# Editing a minibinder against VirB7

The binder covers a largely aromatic surface on VirB7, a putative lipoprotein of a bacterial type IV secretion system. Tryptophans and phenylalanines project from the target's helices and loops, alongside arginines and exposed backbone groups.

Target sequence: MKKYILALLILVVVSACSNNSWRTASRESAGIAPRPDIDKSAVIEVYAADAYSWRGWFAVHTWIALKTENAAEYTVYEVVGWRVRSGLPALREYKTPTPDRFWYGAEPQKVLSIQGDKAARLIPQITSAISRYPWANEYTIFPGPNSNTFPAWIGLQVPELELKMPFNAIGSGYAD

The starting binder has 63 residues and three helices: SFEDFFPEDATIFEKAKMYMKMAEQGKVSRYELAKFMRDNSKAEFTPEEQAEIDDFAGSDEFI

The predicted pose of the binder on its target:
Amino acid sequence: MKKYILALLILVVVSACSNNSWRTASRESAGIAPRPDIDKSAVIEVYAADAYSWRGWFAVHTWIALKTENAAEYTVYEVVGWRVRSGLPALREYKTPTPDRFWYGAEPQKVLSIQGDKAARLIPQITSAISRYPWANEYTIFPGPNSNTFPAWIGLQVPELELKMPFNAIGSGYAD
Amino acid sequence: SFEDFFPEDATIFEKAKMYMKMAEQGKVSRYELAKFMRDNSKAEFTPEEQAEIDDFAGSDEFI
């Protein structure tokens, strides 16, 4: 009994000991994106990072980063819920040379990476699909639409991407 | 499996509440929870049901 209580407390304490304040959580670049000042090729990347706080135990956050040939920056497209509470679309777009930032303390990993002529050809198809995204103003953690619904839906619109969402990208199935 | 404990007429909302409660207690694995949520991404809930799910899943919207 004490042994199992201690083990449970250790699991809870380890989770609770992580810095759960999003204001101080890392947003540093992980250094895994092709640098625009060095790599002039077109680039398509999809990133996943553990969801913030305790939800990272079972879920990820995903986003799309596009760089056209010779561009100085990536354009990041992602769906985030807090924007809806502020009267803004959940789908946001912003430019950055570092699309591979930590997701509030969680290190990103590449789900998809395409470069060169294939990326240059597919980027217009992706941006066209983004303009048709059905849920740009909606956000629901479960069942969706959420952050993971967005790349999953884009992958369905552009099958040549061969995008495979992580098993814990909850909300991906909302796109079907 | 955990699915075997539900009545045949259990709604997805009733299952979701139990999966979330059991995951909080460590009685359902992270994979089982993620799989249930993935498999039920087409579920439809009333506004009241959705509010209960949102309260558990968290209001932070950092997924």

None of these binders has been made or assayed, so all structures and outcomes are predictions. Each variant is built from, and compared with, the current lead, the best design so far. Edited residues always belong to the binder.

## Leu33 to Tyr, Lys42 to Ala, Glu61 to Lys

Leu33, in helix 2, touches target Phe58. In the loops, Lys42 hydrogen-bonds to the backbone of target Tyr174 and Asp176, and Glu61 forms a salt bridge with target Arg85. The binder bearing these edits is predicted to underperform the starting design, which remains the current lead. No reliable pose emerges, though crowding by tyrosine or charge reversal beside the arginine could be responsible.

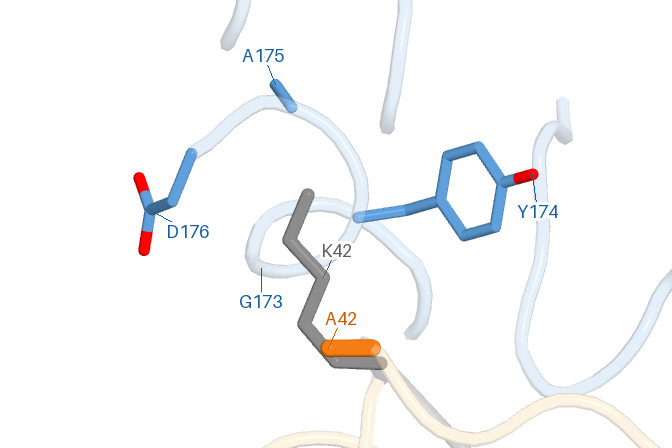
Lys42 to Ala, overlaid on the earlier pose, with the old side chain gray, the new one orange and target Gly173 through Asp176 blue. In every panel, a dashed line is a polar contact in that particular model; the text goes by what most predictions agree on, which may be fewer bonds.

## Leu33 to Ile, Ala34 to Ile

In helix 2, Leu33 meets target Phe58, while Ala34 lies against target Phe167 and Asn168. Predicted affinity increases greatly, and this variant becomes the current lead. Ile33 keeps its contact, and Ile34 additionally reaches target Phe58 and Ile170, suggesting that it fills a hydrophobic gap. Helix 1 also gains contacts, while salt bridges to target Arg55 and Arg85 disappear. The two edits share the credit.

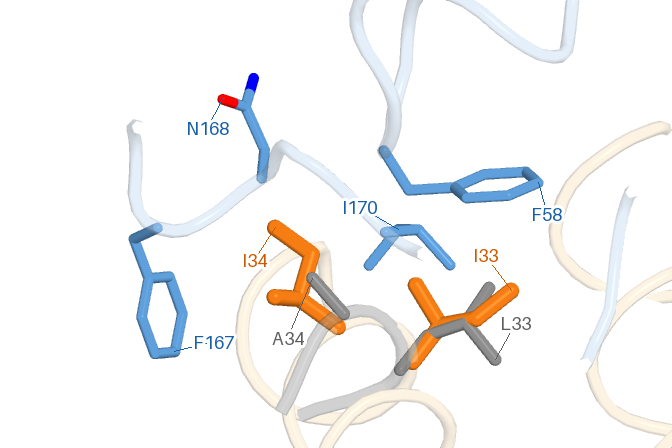
Leu33 to Ile and Ala34 to Ile, with target Phe58, Phe167, Asn168 and Ile170.

## Phe36 to Leu, Arg38 to Met

Also in helix 2, Phe36 rests on target Phe142, and Arg38 lies against target Phe167, hydrogen-bonding to its backbone. Carrying these edits, the modelled complex appears far less stable, so the current lead stays. The pose is uncertain, but leucine lacks the aromatic ring and methionine's side chain cannot donate a hydrogen bond.

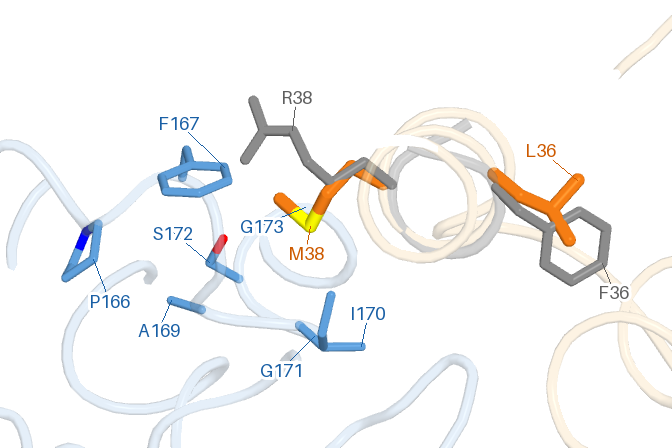
Phe36 to Leu and Arg38 to Met, with target residues including Phe167 and Ile170.

## Tyr31 to Ala, Gln50 to Asp, Phe62 to Asn

Tyr31 (helix 2) touches target Phe167, Gln50 (helix 3) hydrogen-bonds to the backbone of target Phe142, and Phe62 (the C-terminal tail) meets target Arg55 and Ile141. The predicted effect on binding is strongly negative, and the edits are dropped. There is no dependable pose; losing two rings and a hydrogen-bond donor is a plausible cause.

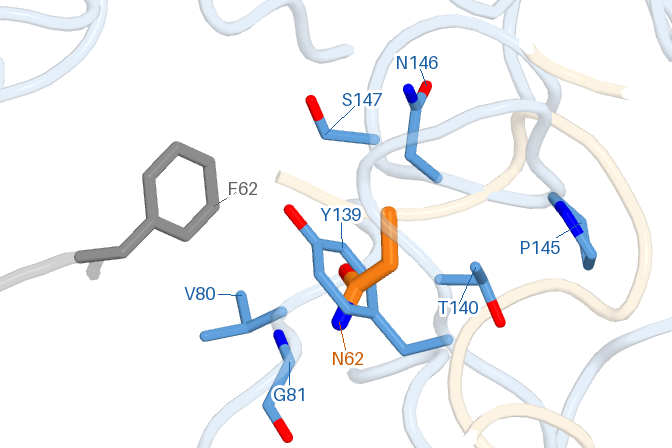
Phe62 to Asn, overlaid on the earlier pose, with target residues including Tyr139 and Thr140.

## Glu24 to Ile, Val28 to Ala, Phe56 to Tyr

Glu24 (helix 1) contacts target Trp54, Val28 (a loop) grazes target Trp57, and Phe56 (helix 3) brushes target Trp54 and Arg55. With these edits, the binder is predicted to rank below the current lead and is set aside. The replacements make similar contacts. Elsewhere, binder Ala16 leaves target Phe142 while other contacts form, giving no clear explanation.

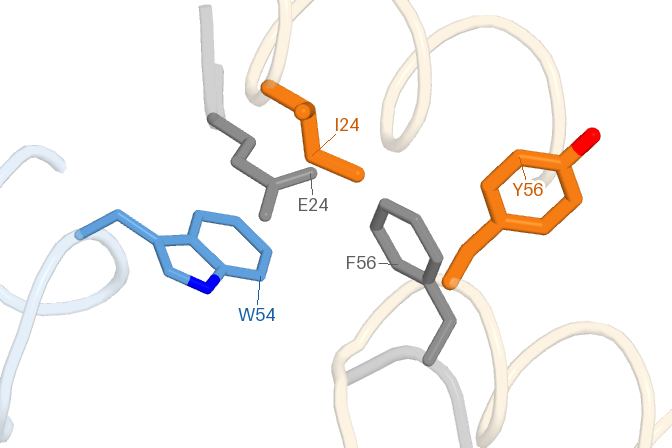
Glu24 to Ile and Phe56 to Tyr, with target Trp54.

## Ala57 to Lys

Ala57, in helix 3, touches target Ile141 and hydrogen-bonds through its own backbone to target Arg55. The binder bearing lysine is predicted to perform like the current lead, which is retained. Lys57 makes no lasting contact, but binder Ile53 and Asp54 engage target Thr140 through Phe142, perhaps compensating.

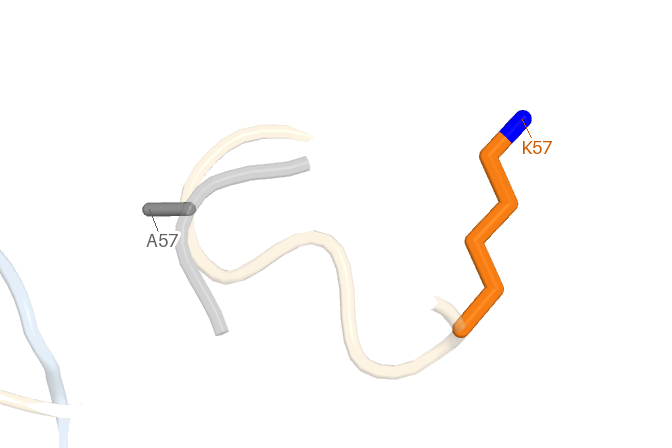
Ala57 to Lys, with the old binder overlaid on the new pose and no target residue close enough to draw.

## Glu24 to Gln, Gln25 to Ala, Ile63 to Phe

In helix 1, Glu24 touches target Trp54 and Gln25 has no steady partner. Terminal Ile63 contacts target Trp22, Trp82, Trp103 and Tyr104. Computed affinity increases, making this the current lead. Gln24 keeps its contact, Ala25 makes none, and Phe63 settles against target Arg55, Ala59 and Ile141. The ring may pack better there, but its contribution is not isolated.

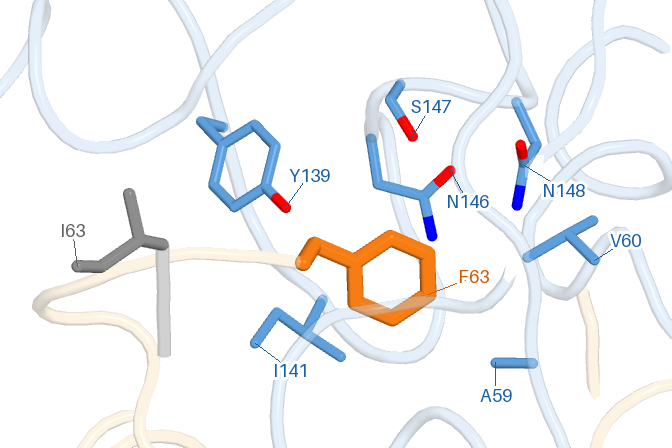
Ile63 to Phe, with the old binder overlaid on the new pose, near target residues including Ala59 and Ile141.

## Met37 to Phe

Met37, in helix 2, sits among target Phe58, Phe142 and Ile170. Carrying phenylalanine, the modelled complex appears less stable, so methionine stays. The ring reaches the same residues, but binder Ile34 loses target Ile170 and binder Phe36 loses target Phe142. A rigid ring probably displaces neighbours that flexible methionine accommodates.

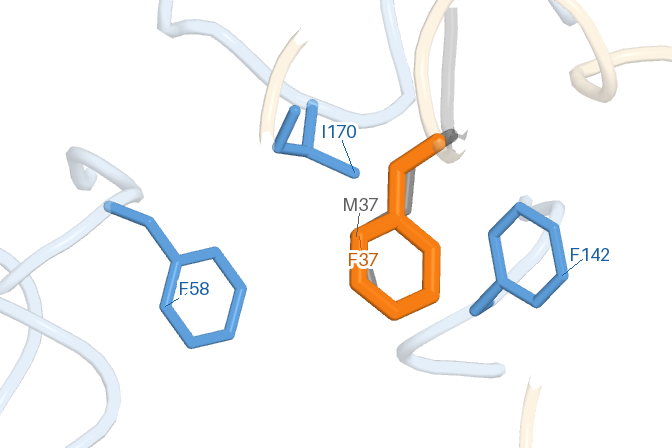
Met37 to Phe, with target Phe58, Phe142 and Ile170.

## Phe56 to Leu

Phe56, in helix 3, only grazes target Trp54. The predicted effect of leucine on binding is positive, and the variant becomes the current lead. Leu56 is just as peripheral, so the contacts do not explain the gain. Leucine may suit the helix better than an aromatic residue.

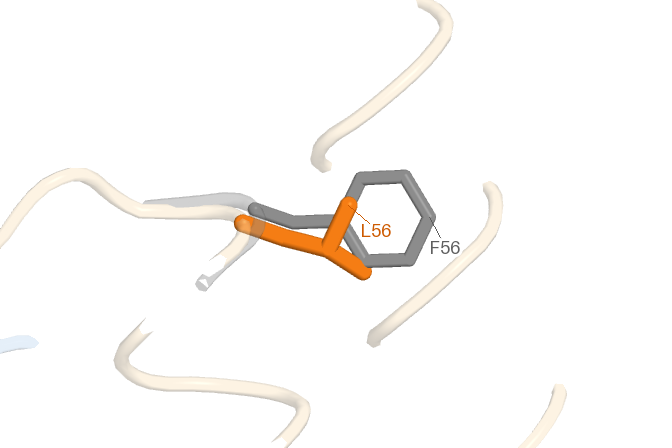
Phe56 to Leu, with no target residue close enough to draw.

## Gln50 to Thr

Gln50, in helix 3, lies against target Thr140 and hydrogen-bonds to the backbone of target Phe142. With threonine, the binder is expected to rank below the current lead, so glutamine stays. Thr50 keeps the packing but loses the bond, probably because it is too short.

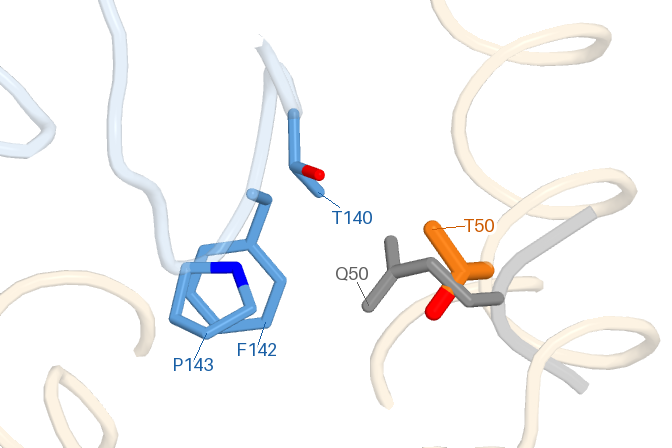
Gln50 to Thr, with target Thr140, Phe142 and Pro143.

## Phe36 to Arg, Gly58 to Met, Phe62 to Gln

Phe36 rests on target Phe142, while Gly58 and Phe62, in the tail, skim target residues including Arg55 and Ile141. The binder bearing these edits is predicted to underperform the current lead by far and is discarded. It cannot be placed reliably. Removing the Phe36 ring is again a suspect, although the tail edits may also contribute.

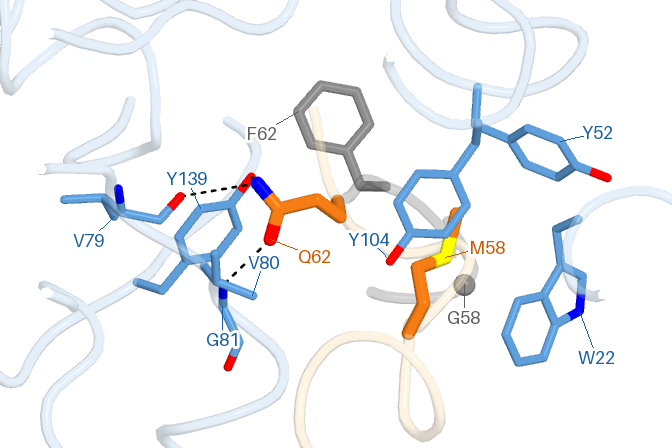
Gly58 to Met and Phe62 to Gln, with target residues including Trp22, Tyr52 and Tyr104.

## Ile34 to Leu, Ser41 to Met

Ile34 nestles among target Phe58, Phe167, Asn168 and Ile170, and loop residue Ser41 touches target Gly173. Predicted affinity decreases sharply, and neither edit is kept. Met41 retains its contact, but Leu34 misses target Ile170 and binder Tyr31 leaves target Phe167. Leucine's branching may fit poorly, or methionine may crowd the loop.

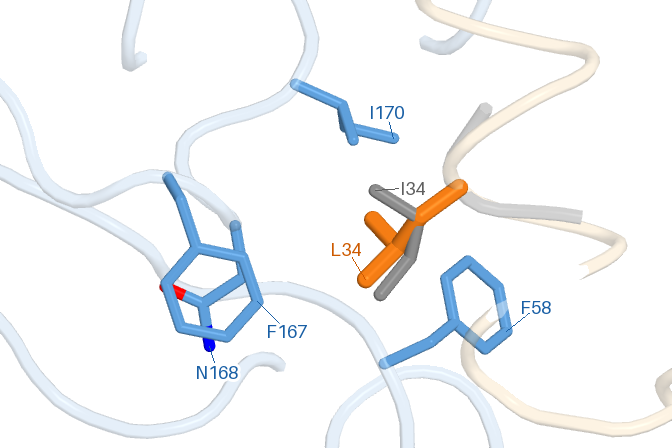
Ile34 to Leu, with the old binder overlaid on the new pose, beside target Phe58, Phe167, Asn168 and Ile170.

## Met18 to Glu

Met18, in helix 1, has no steady target contact. Carrying glutamate, the modelled complex appears about as stable as the current lead, which stays. Glu18 also finds no partner, which likely explains why the charge is tolerated.

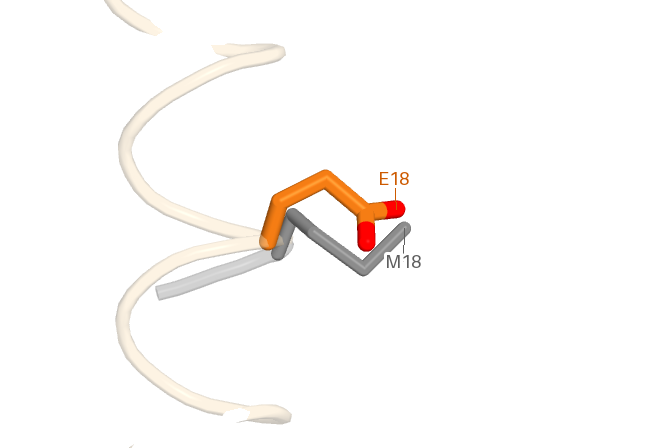
Met18 to Glu, with no target residue close enough to draw.

## Glu44 to Lys

Glu44, in the loop after helix 2, makes no persistent target contact. The predicted effect of lysine on binding is neutral, and the edit is not adopted. Lys44 is likewise unengaged, suggesting that charge matters little here.

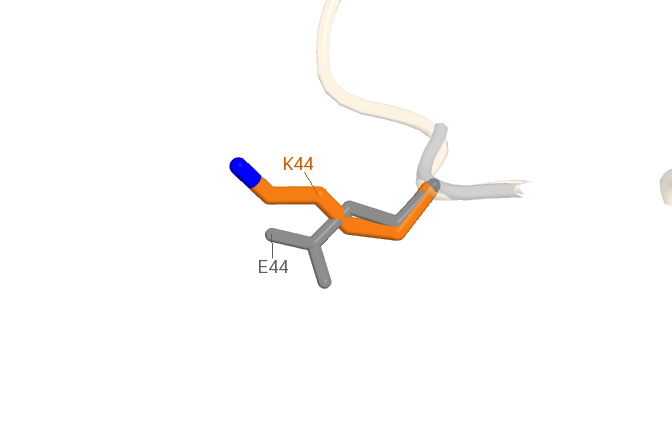
Glu44 to Lys, with no target residue near enough to show.

## Lys42 to Arg

Lys42 lies against target Asp176 and hydrogen-bonds to the target backbone there and at Tyr174. With arginine, the binder is expected to rank alongside the current lead, which stays. Arg42 keeps the packing without the bonds, so those bonds seem dispensable.

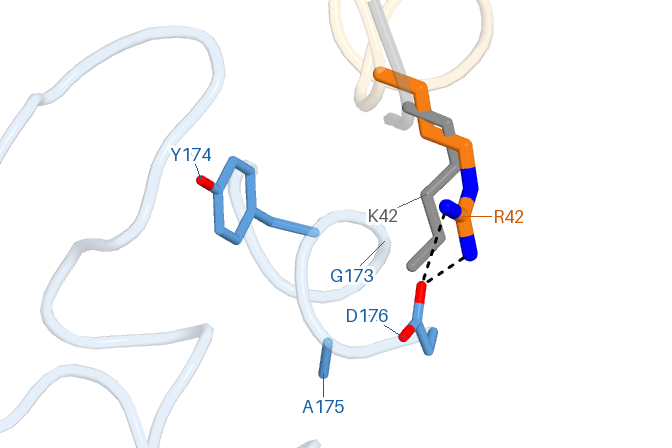
Lys42 to Arg, with target Gly173 through Asp176.

## Gln24 to Lys, Phe45 to Ala

Gln24 touches target Trp54, and loop residue Phe45 covers target Phe142 and Pro143. The binder bearing these edits is predicted to fall far short of the current lead and is dropped. No trustworthy pose results. Alanine would plausibly leave that hydrophobic patch uncovered, though the lysine may also matter.

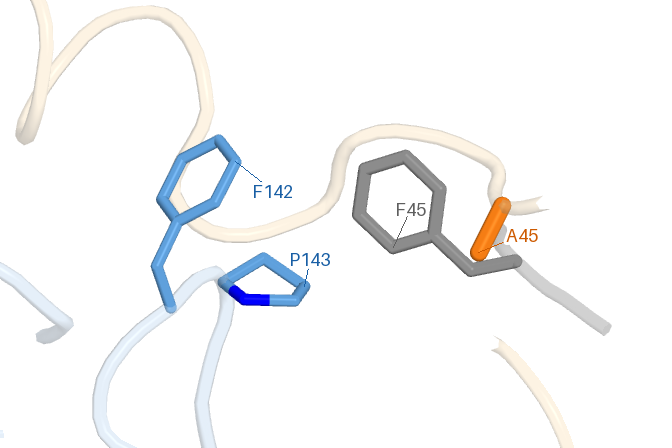
Phe45 to Ala, overlaid on the earlier pose, with target Phe142 and Pro143.

## Gln24 to Leu, Lys42 to Leu, Asp54 to Asn

Gln24 meets target Trp54, Lys42 engages target Tyr174 and Asp176, and Asp54 (helix 3) brushes target Thr140. Computed affinity decreases greatly, leaving the current lead unchanged. Leu24 keeps its contact, but Leu42 merely grazes target Gly173. Asn54 hydrogen-bonds to the backbone of target Tyr139 and Ile141, while binder Gln50 loses its bond to target Phe142. That loss, or the missing positive charge near target Asp176, could explain the decline.

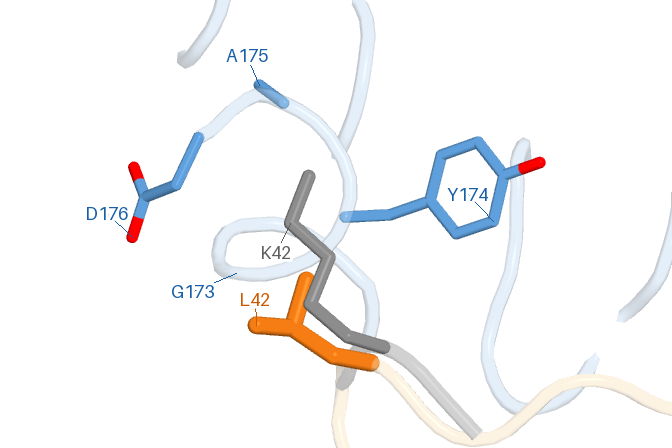
Lys42 to Leu, with target Gly173 through Asp176.

## What the target wants from a binder

The best design, predicted to bind far better than the start, carries Glu24 to Gln, Gln25 to Ala, Leu33 to Ile, Ala34 to Ile, Phe56 to Leu and Ile63 to Phe.

Final sequence: SFEDFFPEDATIFEKAKMYMKMAQAGKVSRYEIIKFMRDNSKAEFTPEEQAEIDDLAGSDEFF

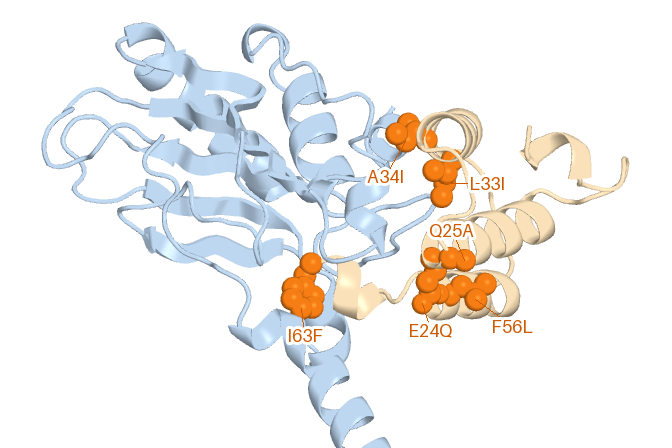
The final complex, with the target pale blue, the binder pale orange and side chains that differ from the start as orange spheres.

The predictions favor a closely fitted hydrophobic face on helix 2, with binder Ile33, Ile34 and flexible Met37 together covering target Phe58, Phe167 and Ile170. They favor rings at binder positions 36 and 45 against target Phe142, and long, positive side chains at positions 38 and 42, although this evidence comes mostly from combined edits. Single edits support glutamine at binder position 50, where it reaches the target backbone, and leucine over phenylalanine at position 56. Binder positions 18 and 44 tolerate changes in charge, while the tail's contacts shift too much to prescribe a fit.

The predictions argue against a rigid ring at binder position 37, a shorter side chain at position 50, and stripping aromatic cover from target Phe142.